# A minibinder for the sheet face of a PaaI family thioesterase

The exposed face of a β-sheet poses a problem of fit. Aromatic, aliphatic and charged side chains stand side by side at different heights, and a partner must cover the nonpolar ones without stranding polar groups away from water. Here the sheet belongs to a PaaI family thioesterase from Euzebyales, and the partner is an 85-residue minibinder.

Target sequence: MPTPEEVRRRFAGTPLYPLLGIALVEIEPDRVVAAMTAAAVHCNIDGVVHGGLYGLLADTAMGCAARTGQSAGSRNKTLEMSVDFFAGAAAGDRLRAEGVVTARAGRFAWAEATVTAAPGDEPPRPIGRARSLNYEVPSG

Starting binder sequence: MPRLIKLEVLEREGDRARVRVYFEGSEEPVEVEADVQISPGGNPIFVVIIPLDEDSLYVAAVEVDEDLNIVNVQPVRVYLEALRS

Predicted structure:
């Protein structure tokens, strides 16, 4: 079974995450928190964070959470994801997605995530929610 | 996507069960083996995997209360092609 170190290593090998400033800040069995600080590069011309990033951040957290219960050498594949958008976020906001596995059966893992934003040093508020079905693709 | 409207437990041994699943608009239920887990709220979750057609599966986590009333269903149509790579 992958350790937190193995989950971090595979995460770190993916160039997209450092490019966008996404990091894993908590890794526990069936629970992973991913975070980023919004900047101009994440936003439209009006400084509003692109909604697709809620999905990316949430999928990162949920997929890594699913990984904590998968075999070493396997990889996770998101088969389906849905995202509810509650509120916007702006450049400077600290964004978090808490991904939690809610059920596992065979190679399938269901996960949910909450997405929050915290302006400055203010308390976080919910801005979105996601659900996904994840699948363990075996090593070849 | 078919809508699951009822689930009956025919027998259960630990984290496995044989269940009968009813879909809206279908006269015949489907009997299938299910994995059983407990939700954070204490309700059982039955995970069922049922062939839909030659290309896809109905995959669902079905949460029920103590009386087997459906509380939540998280169904996904899973294409077999997606599982091969």
């Amino acid at each position: 079974m992958p350790t937190p170190e193995e989950v971090r290593r595979r995460f770190a090998g993916t160039p997209l995450y450092p490019l966008l400033g996404i990091a894993l800040v908590e890794i526990e069995p069936d629970r992973v928190v991913a975070a980023m600080t919004a900047a101009a590069v994440h936003c439209n011309i009006d400084g509003v964070v692109h909604g697709g990033l809620y999905g990316l951040l949430a999928d990162t957290a949920m997929g890594c959470a699913a990984r904590t219960g998968q075999s070493a050498g396997s990889r996770n594949k998101t088969l389906e994801m849905s995202v509810d958008f509650f509120a916007g976020a702006a450049a400077g906001d600290r964004l978090r997605a808490e991904g939690v596995v809610t059920a596992r059966a065979g190679r399938f893992a269901w996960a949910e995530a909450t997405v929050t934003a915290a302006p400055g040093d203010e308390p976080p508020r919910p801005i979105g929610r996601a659900r996904s079905l994840n699948y363990e693709v075996p090593s070849g | 996507m078919p809508r699951l409207i009822k689930l009956e437990v025919l027998e259960r041994e630990g984290d496995r069960a044989r269940v009968r699943v009813y879909f809206e608009g279908s006269e015949e239920p489907v009997e299938v083996e299910a994995d059983v887990q407990i939700s954070p709220g204490g309700n059982p979750i039955f995970v069922v995997i049922i062939p839909l057609d030659e290309d896809s599966l109905y995959v669902a986590a079905v949460e029920v209360d103590e009386d087997l009333n459906i509380v939540n269903v998280q169904p996904v149509r899973v294409y077999l092609e997606a599982l091969r790579s």

The starting binder lays four strands across target residues that include Ala105, Phe108, Trp110 and Leu133, while its helix reaches target Lys77, Leu79 and Tyr135. A script chooses the replacements, and each variant is made from the best design so far, called the parent. All structures and binding outcomes are computer predictions, not measurements.

(1) The first variant combines p.Val78Ile, p.Ala82Lys and p.Ser85Tyr. In the parent, Val78 rests on target Leu79, the Ala82 backbone hydrogen-bonds to target Lys77, and Ser85 grazes target Arg75 and Val137. The variant's predicted affinity appears lower than the parent's. No reliable bound arrangement emerges. All three side chains grow, so crowding is a possible cause.

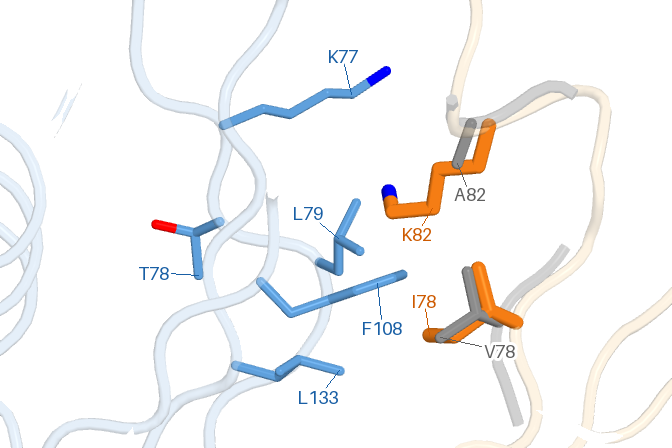
Binder p.Ala82Lys and p.Val78Ile near target Lys77, Leu79 and Phe108, with old side chains gray, new ones orange and target residues blue. In every panel, a dashed line is a polar contact in that particular model; the discussion ignores those that don't recur across predictions.

(2) The replacements are p.Val59Leu, p.Gln74Met and p.Leu83Asn. Binder Val59 contacts target Phe108 and Trp110, binder Gln74 meets the same tryptophan, and binder Leu83 covers target Leu79 and Tyr135. The computed effect is unfavorable for binding. The variant cannot be placed with confidence, but polar asparagine is plausibly a poor cover for the nonpolar patch beneath position 83.

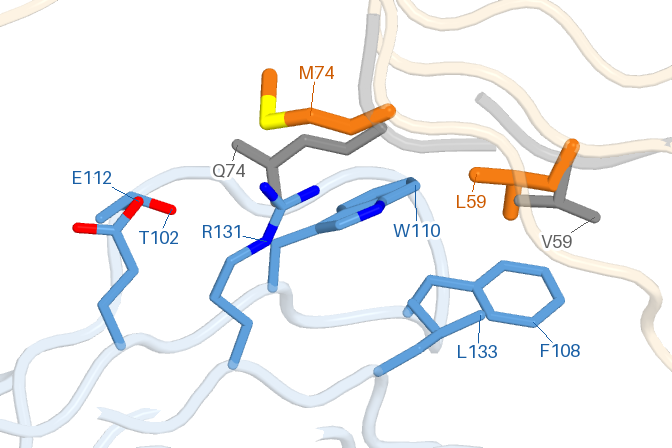
Binder p.Val59Leu and p.Gln74Met, overlaid on the parent's pose, with target Phe108, Trp110 and Arg131.

(3) This variant pairs p.Gln37Tyr with p.Pro40Lys. Binder Gln37 lies against target Ala103 and Arg104, hydrogen-bonding to the latter's backbone; binder Pro40, in a loop, has no lasting contact. The modelled hold on the target is tighter, and the variant becomes the parent. Tyr37 settles on target Thr102 and Ala103, and binder Val59 gains target Leu133. The broad ring may cover this strand better, although its contribution is not isolated.

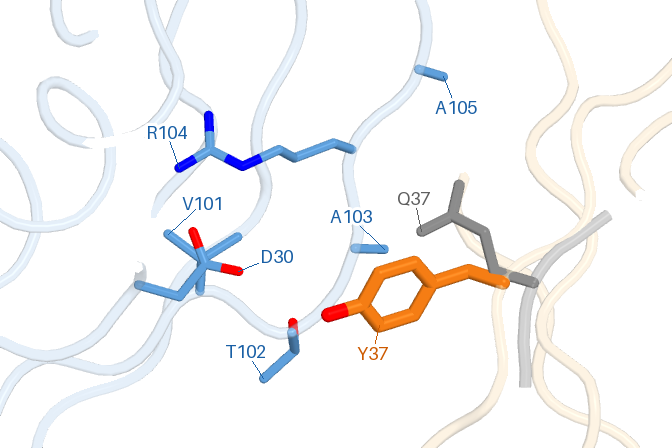
Binder p.Gln37Tyr beside target Thr102, Ala103 and Arg104.

(4) Next come p.Glu33Asp, p.Asp35Asn and p.Ser85Gln. In the parent, Glu33 has no regular partner, Asp35 touches target Ala105, and Ser85 brushes target Arg75 and Val137. Predicted affinity appears far lower than the parent's. No dependable complex results, and the old contacts do not explain so large a loss from such conservative changes.

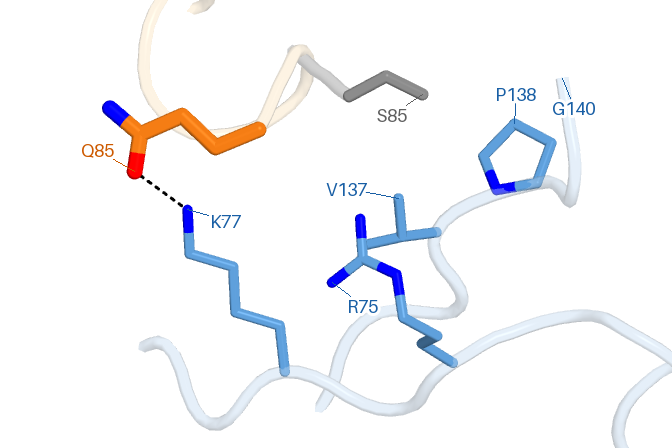
Binder p.Ser85Gln near target Arg75, Lys77 and Val137.

(5) The variant carries p.Lys40Phe, p.Val47Phe and p.Leu83His. Binder Lys40 has no stable contact, Val47 sits on target Ala105 and Trp110, and binder Leu83 spans target Leu79, Phe108 and Tyr135. The predicted effect is strongly unfavorable for binding, and the bound geometry is uncertain. A ring at 47 may crowd the target tryptophan, while histidine brings polarity to a nonpolar patch.

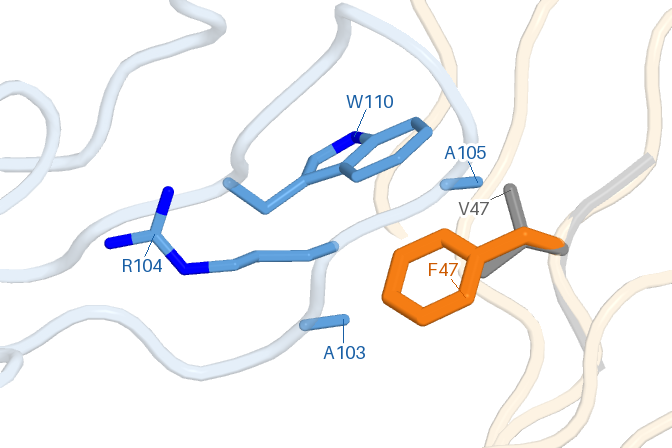
Binder p.Val47Phe, overlaid on the parent's pose, with target Ala105 and Trp110.

(6) Here p.Gln74Glu accompanies p.Leu83Gln. Binder Gln74 hydrogen-bonds through its backbone to target Trp110, and binder Leu83 covers target Leu79, Phe108 and Tyr135. The computed hold is much looser, with no trustworthy placement. Glutamate could keep a backbone bond, so its charge, or the loss of hydrophobic surface at 83, seems the likelier cause.

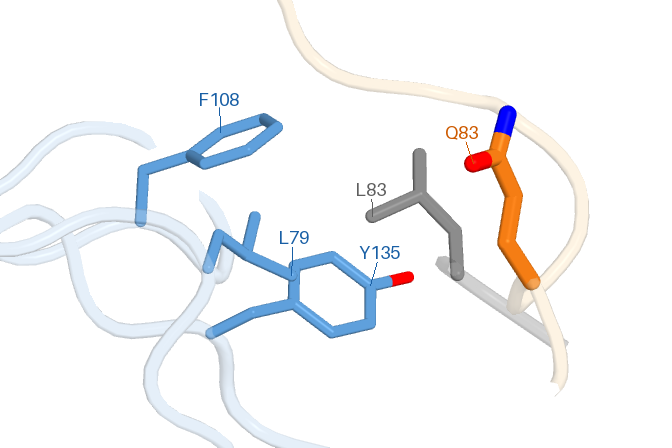
Binder p.Leu83Gln, overlaid on the parent's pose, with target Leu79, Phe108 and Tyr135.

(7) The replacements are p.Ala61Asp, p.Gln74Met, p.Ala82Tyr and p.Ser85Leu. In the parent, Ala61 and the Gln74 backbone engage target Trp110, the Ala82 backbone bonds to target Lys77, and Ser85 skims target Arg75 and Val137. Affinity is predicted to fall far below the parent's. The new contacts are unresolved; burying aspartate against the indole ring is one plausible penalty.

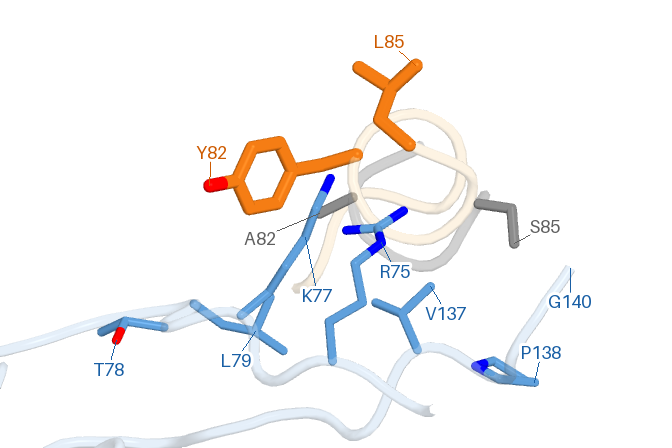
Binder p.Ala82Tyr and p.Ser85Leu near target Arg75, Lys77, Leu79 and Val137.

(8) This variant combines p.Asp35Asn, p.Val47Ala, p.Asn72Asp and p.Ser85Gln. Binder Asp35 and Val47 touch target Ala105, and Val47 also meets target Trp110. Binder Asn72 grazes target Arg131, as Ser85 does target Arg75 and Val137. The predicted effect is strongly favorable for binding, and all four replacements pass into the new parent. Asn35 hydrogen-bonds to the backbone of target Arg104, Asp72 forms a salt bridge with target Arg131, and Gln85 stays peripheral. Ala47 retains target Trp110, while binder Ile49 picks up target Ala105. The smaller side chain may let the sheets settle together as the polar links form. Since Asn35 and Gln85 also occur in variant 4, their presence alone does not ensure a gain.

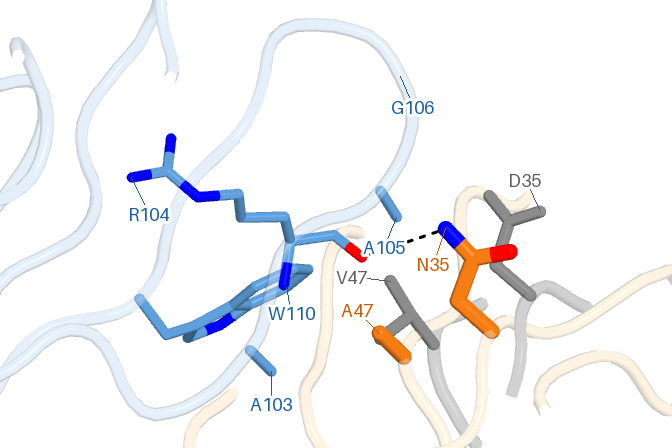
Binder p.Val47Ala and p.Asp35Asn with target Arg104, Ala105 and Trp110.

(9) The variant carries p.Val48Ile, p.Leu57Phe, p.Val59Ile and p.Gln85Asn. Binder Leu57 contacts target Phe108, and binder Val59 meets target Phe108, Trp110 and Leu133. Binder Val48 only brushes target Trp110, as Gln85 does target Arg75 and Val137. The modelled hold is much looser. Phe57 loses steady contact with the target, while the other three keep their partners. That loss may be responsible, though extra bulk at 59 could also disturb the fit.

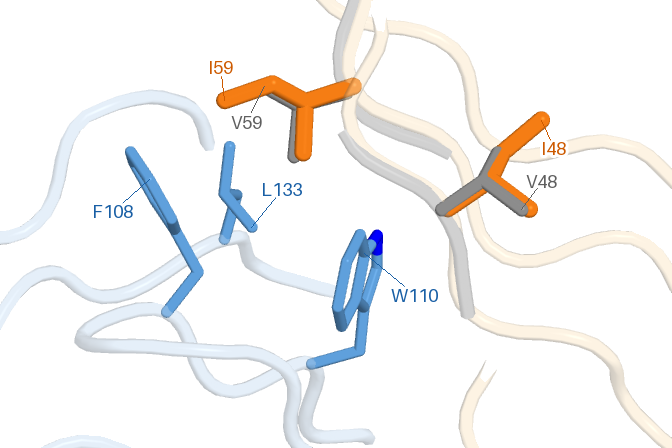
Binder p.Val59Ile and p.Val48Ile with target Phe108, Trp110 and Leu133.

(10) Next are p.Lys40Glu, p.Ala61Gly, p.Asp72Asn and p.Leu83Phe. In the parent, Lys40 grazes target Glu112, Ala61 touches target Trp110, Asp72 pairs with target Arg131, and Leu83 covers target Leu79, Phe108 and Tyr135. Computed affinity appears far lower than the parent's, and no convincing complex forms. Removing both the salt bridge's negative charge and a methyl group against tryptophan probably contributes.

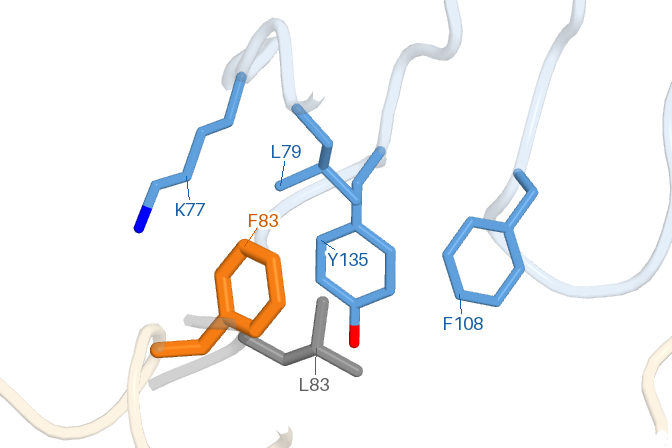
Binder p.Leu83Phe, overlaid on the parent's pose, with target Leu79, Phe108 and Tyr135.

(11) The replacements are p.Asn35Ser, p.Tyr37Met and p.Ala82Pro. In this parent, Asn35 and Tyr37 both hydrogen-bond to the backbone of target Arg104, with the tyrosine lying along target Ala103 and Arg104. The binder's Ala82 backbone bonds to target Lys77. The predicted effect is strongly unfavorable for binding. Placement is uncertain, but serine may be too short, methionine lacks tyrosine's hydroxyl, and proline may distort the helix.

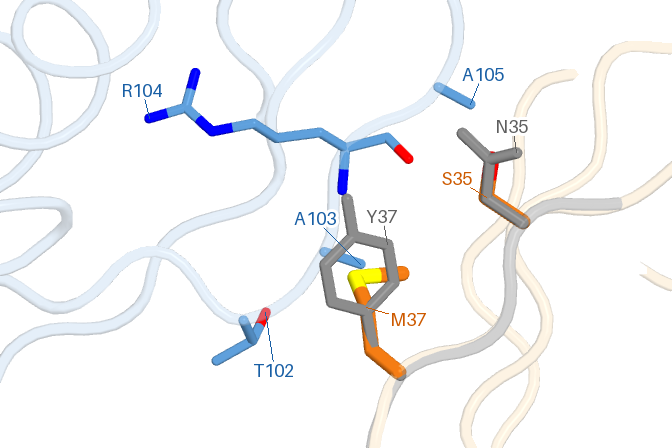
Binder p.Tyr37Met and p.Asn35Ser, overlaid on the parent's pose, with target Ala103 and Arg104.

(12) This variant joins p.Ala47Val, p.Val59Leu and p.Ala82Gln. Binder Ala47 and Val59 share target Trp110, Val59 also meets target Phe108 and Leu133, and binder Ala82 bonds to target Lys77. The expected hold is much looser, and the new contacts cannot be assigned. Although earlier parents accommodate Val47, enlarging two neighbors of the tryptophan together may push the sheets apart.

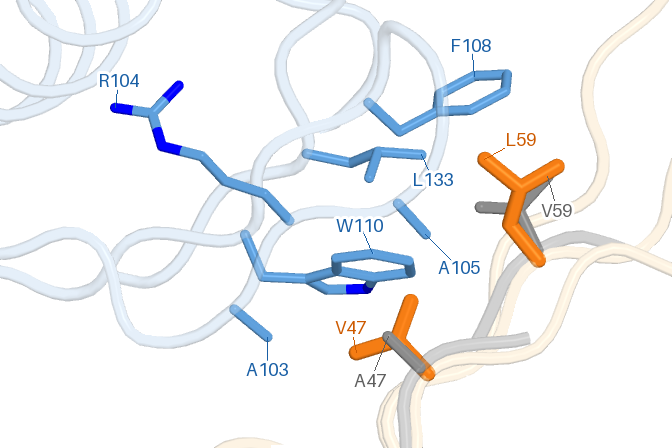
Binder p.Val59Leu and p.Ala47Val, overlaid on the parent's pose, with target Phe108, Trp110 and Leu133.

(13) Here p.Tyr37Met accompanies p.Leu83Ile. Binder Tyr37 engages target Ala103 and Arg104, and binder Leu83 spans target Leu79, Phe108 and Tyr135. Predicted affinity appears far below the parent's. Met37 keeps only target Ala103, losing the hydrogen bond, and Ile83 no longer reaches target Phe108. Either loss could matter, suggesting that hydrophobicity alone cannot substitute for shape and hydrogen bonding.

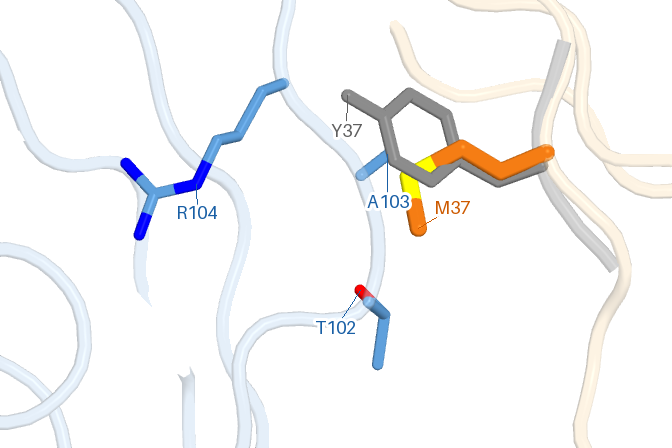
Binder p.Tyr37Met beside target Thr102, Ala103 and Arg104.

(14) The variant pairs p.Ala47Met with p.Leu83Met. Binder Ala47 abuts target Trp110, and binder Leu83 rests on target Leu79, Phe108 and Tyr135. The computed effect is strongly unfavorable for binding, leaving no well-defined complex. Methionine may be too long at 47, or too flexible to reproduce leucine's fit at 83.

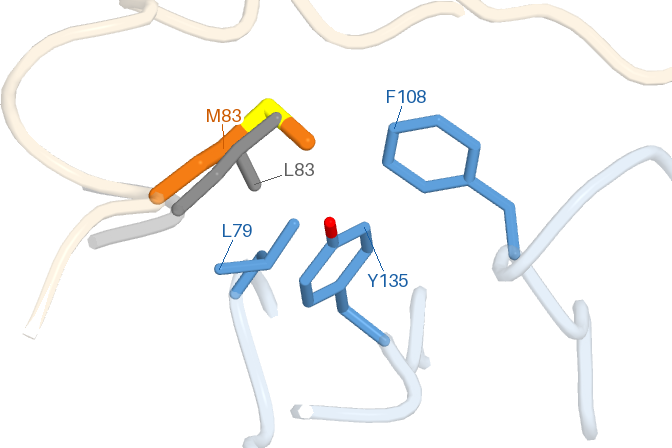
Binder p.Leu83Met, overlaid on the parent's pose, with target Leu79, Phe108 and Tyr135.

(15) The replacements are p.Ile38Pro, p.Asn69Arg and p.Val76Ala. Binder Ile38 and Asn69 lack steady partners, while Val76 touches target Glu80 and Leu133. The modelled hold is tighter, and this variant becomes the parent. Ala76 only skims those two residues, and binder Gln74 gains a hydrogen bond to the backbone of target Ser132. Less bulk at 76 may let its strand approach more closely, though the other replacements could act indirectly.

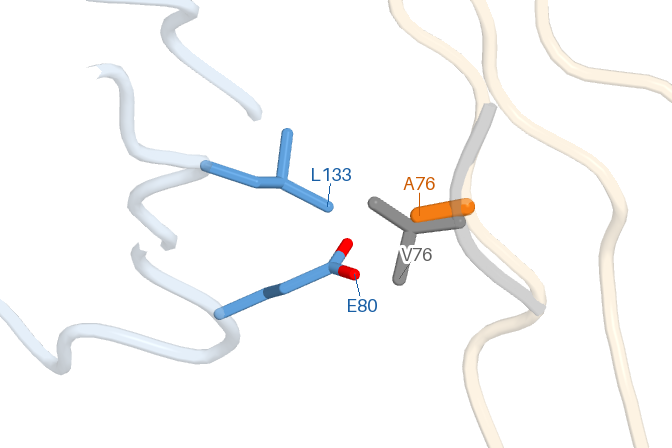
Binder p.Val76Ala with target Glu80 and Leu133.

(16) This variant combines p.Tyr37Trp, p.Ala47Phe, p.Ala60Gly and p.Gln74Glu. Binder Tyr37 engages target Ala103 and Arg104. Binder Ala47 and, faintly, Ala60 touch target Trp110, while binder Gln74 links target Trp110, Arg131 and Ser132. Affinity is predicted to be far lower than the parent's. Without a reliable structure the cause is open, but bulk at 47 and charge at 74 recall variants 5 and 6.

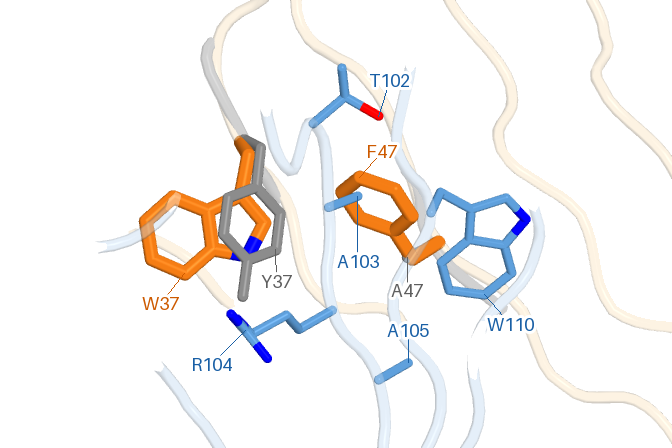
Binder p.Tyr37Trp and p.Ala47Phe, overlaid on the parent's pose, with target Ala103, Arg104 and Trp110.

(17) The variant carries p.Ala17Gly, p.Glu24Leu and p.Val71Leu, at binder positions with no persistent target contact. The predicted effect is roughly neutral for binding, and the parent is retained. The new residues also find no steady partners, which probably explains the indifference.

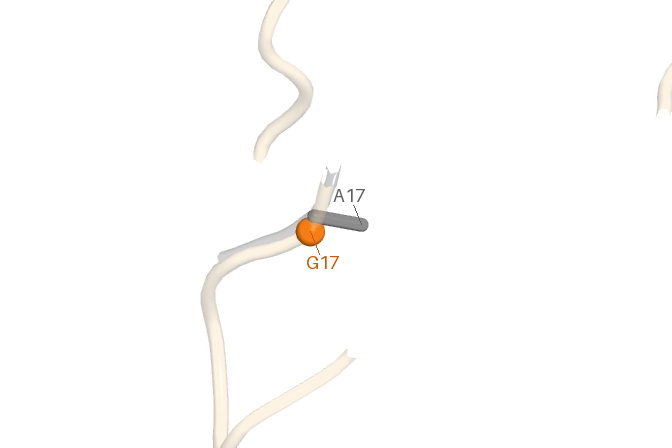
Binder p.Ala17Gly, with no target residue near enough to draw.

(18) The replacements are p.Leu57Ala, p.Ala60Lys and p.Gln85Phe. In the parent, Leu57 leans on target Phe108, Ala60 grazes target Trp110, and Gln85 brushes target Arg75 and Val137. The computed hold is much looser, with no credible bound arrangement. Alanine may fall short of the target phenylalanine, echoing the contact lost in variant 9, and lysine may fit poorly at 60.

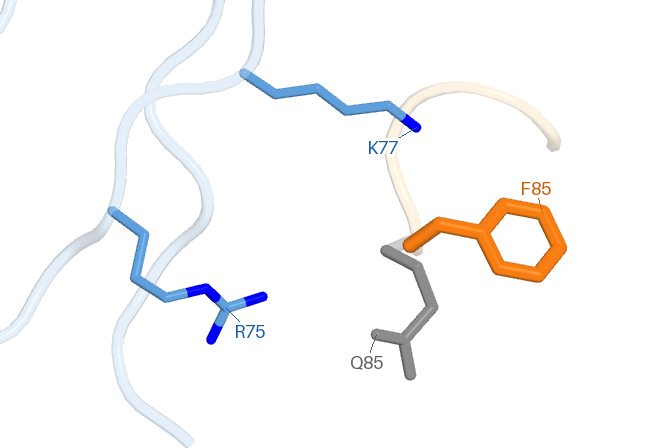
Binder p.Gln85Phe near target Arg75 and Lys77.

The best design is variant 15, which also inherits the replacements of variants 3 and 8. Its interface is modelled with confidence, and it is predicted to bind far better than the starting binder.

Final binder sequence: MPRLIKLEVLEREGDRARVRVYFEGSEEPVEVEANVYPSKGGNPIFAVIIPLDEDSLYVAAVEVDEDLRIVDVQPARVYLEALRQ

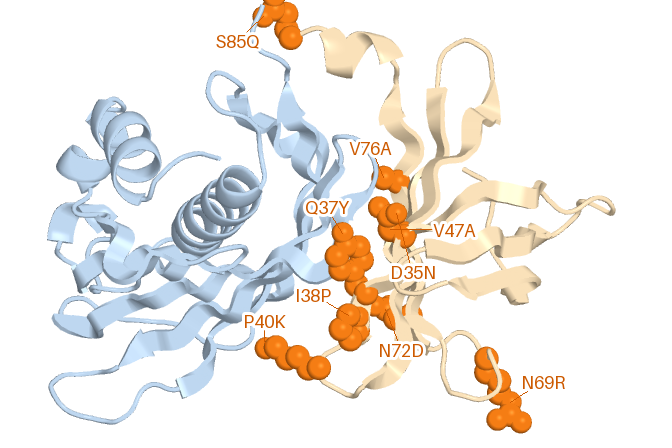
The final complex, with the target pale blue, the binder pale orange and side chains that differ from the start as orange spheres.

The predictions favor compact aliphatic side chains around the target's aromatic rings: binder Ala47, Val59 and Ala61 against target Trp110, and binder Ile49, Leu57, Val59 and Val78 against target Phe108. Binder Leu83 extends this cover to target Leu79 and Tyr135, and a small residue appears to suit position 76.

Around that core, they favor matched polar groups. Binder Asn35 and Tyr37 hydrogen-bond to the backbone of target Arg104, binder Gln74 to that of target Ser132, and binder Asp72 pairs with target Arg131. The binder's backbone at 74 and 82 bonds to target Trp110 and Lys77, respectively.

They disfavor added bulk at binder positions 47, 59 and 82, negative charge at 61 or 74, methionine or tryptophan at 37, and every tested alternative to leucine at 57 or 83. Because every variant carries several replacements, these preferences are inferred from combinations and remain unproven for any single residue.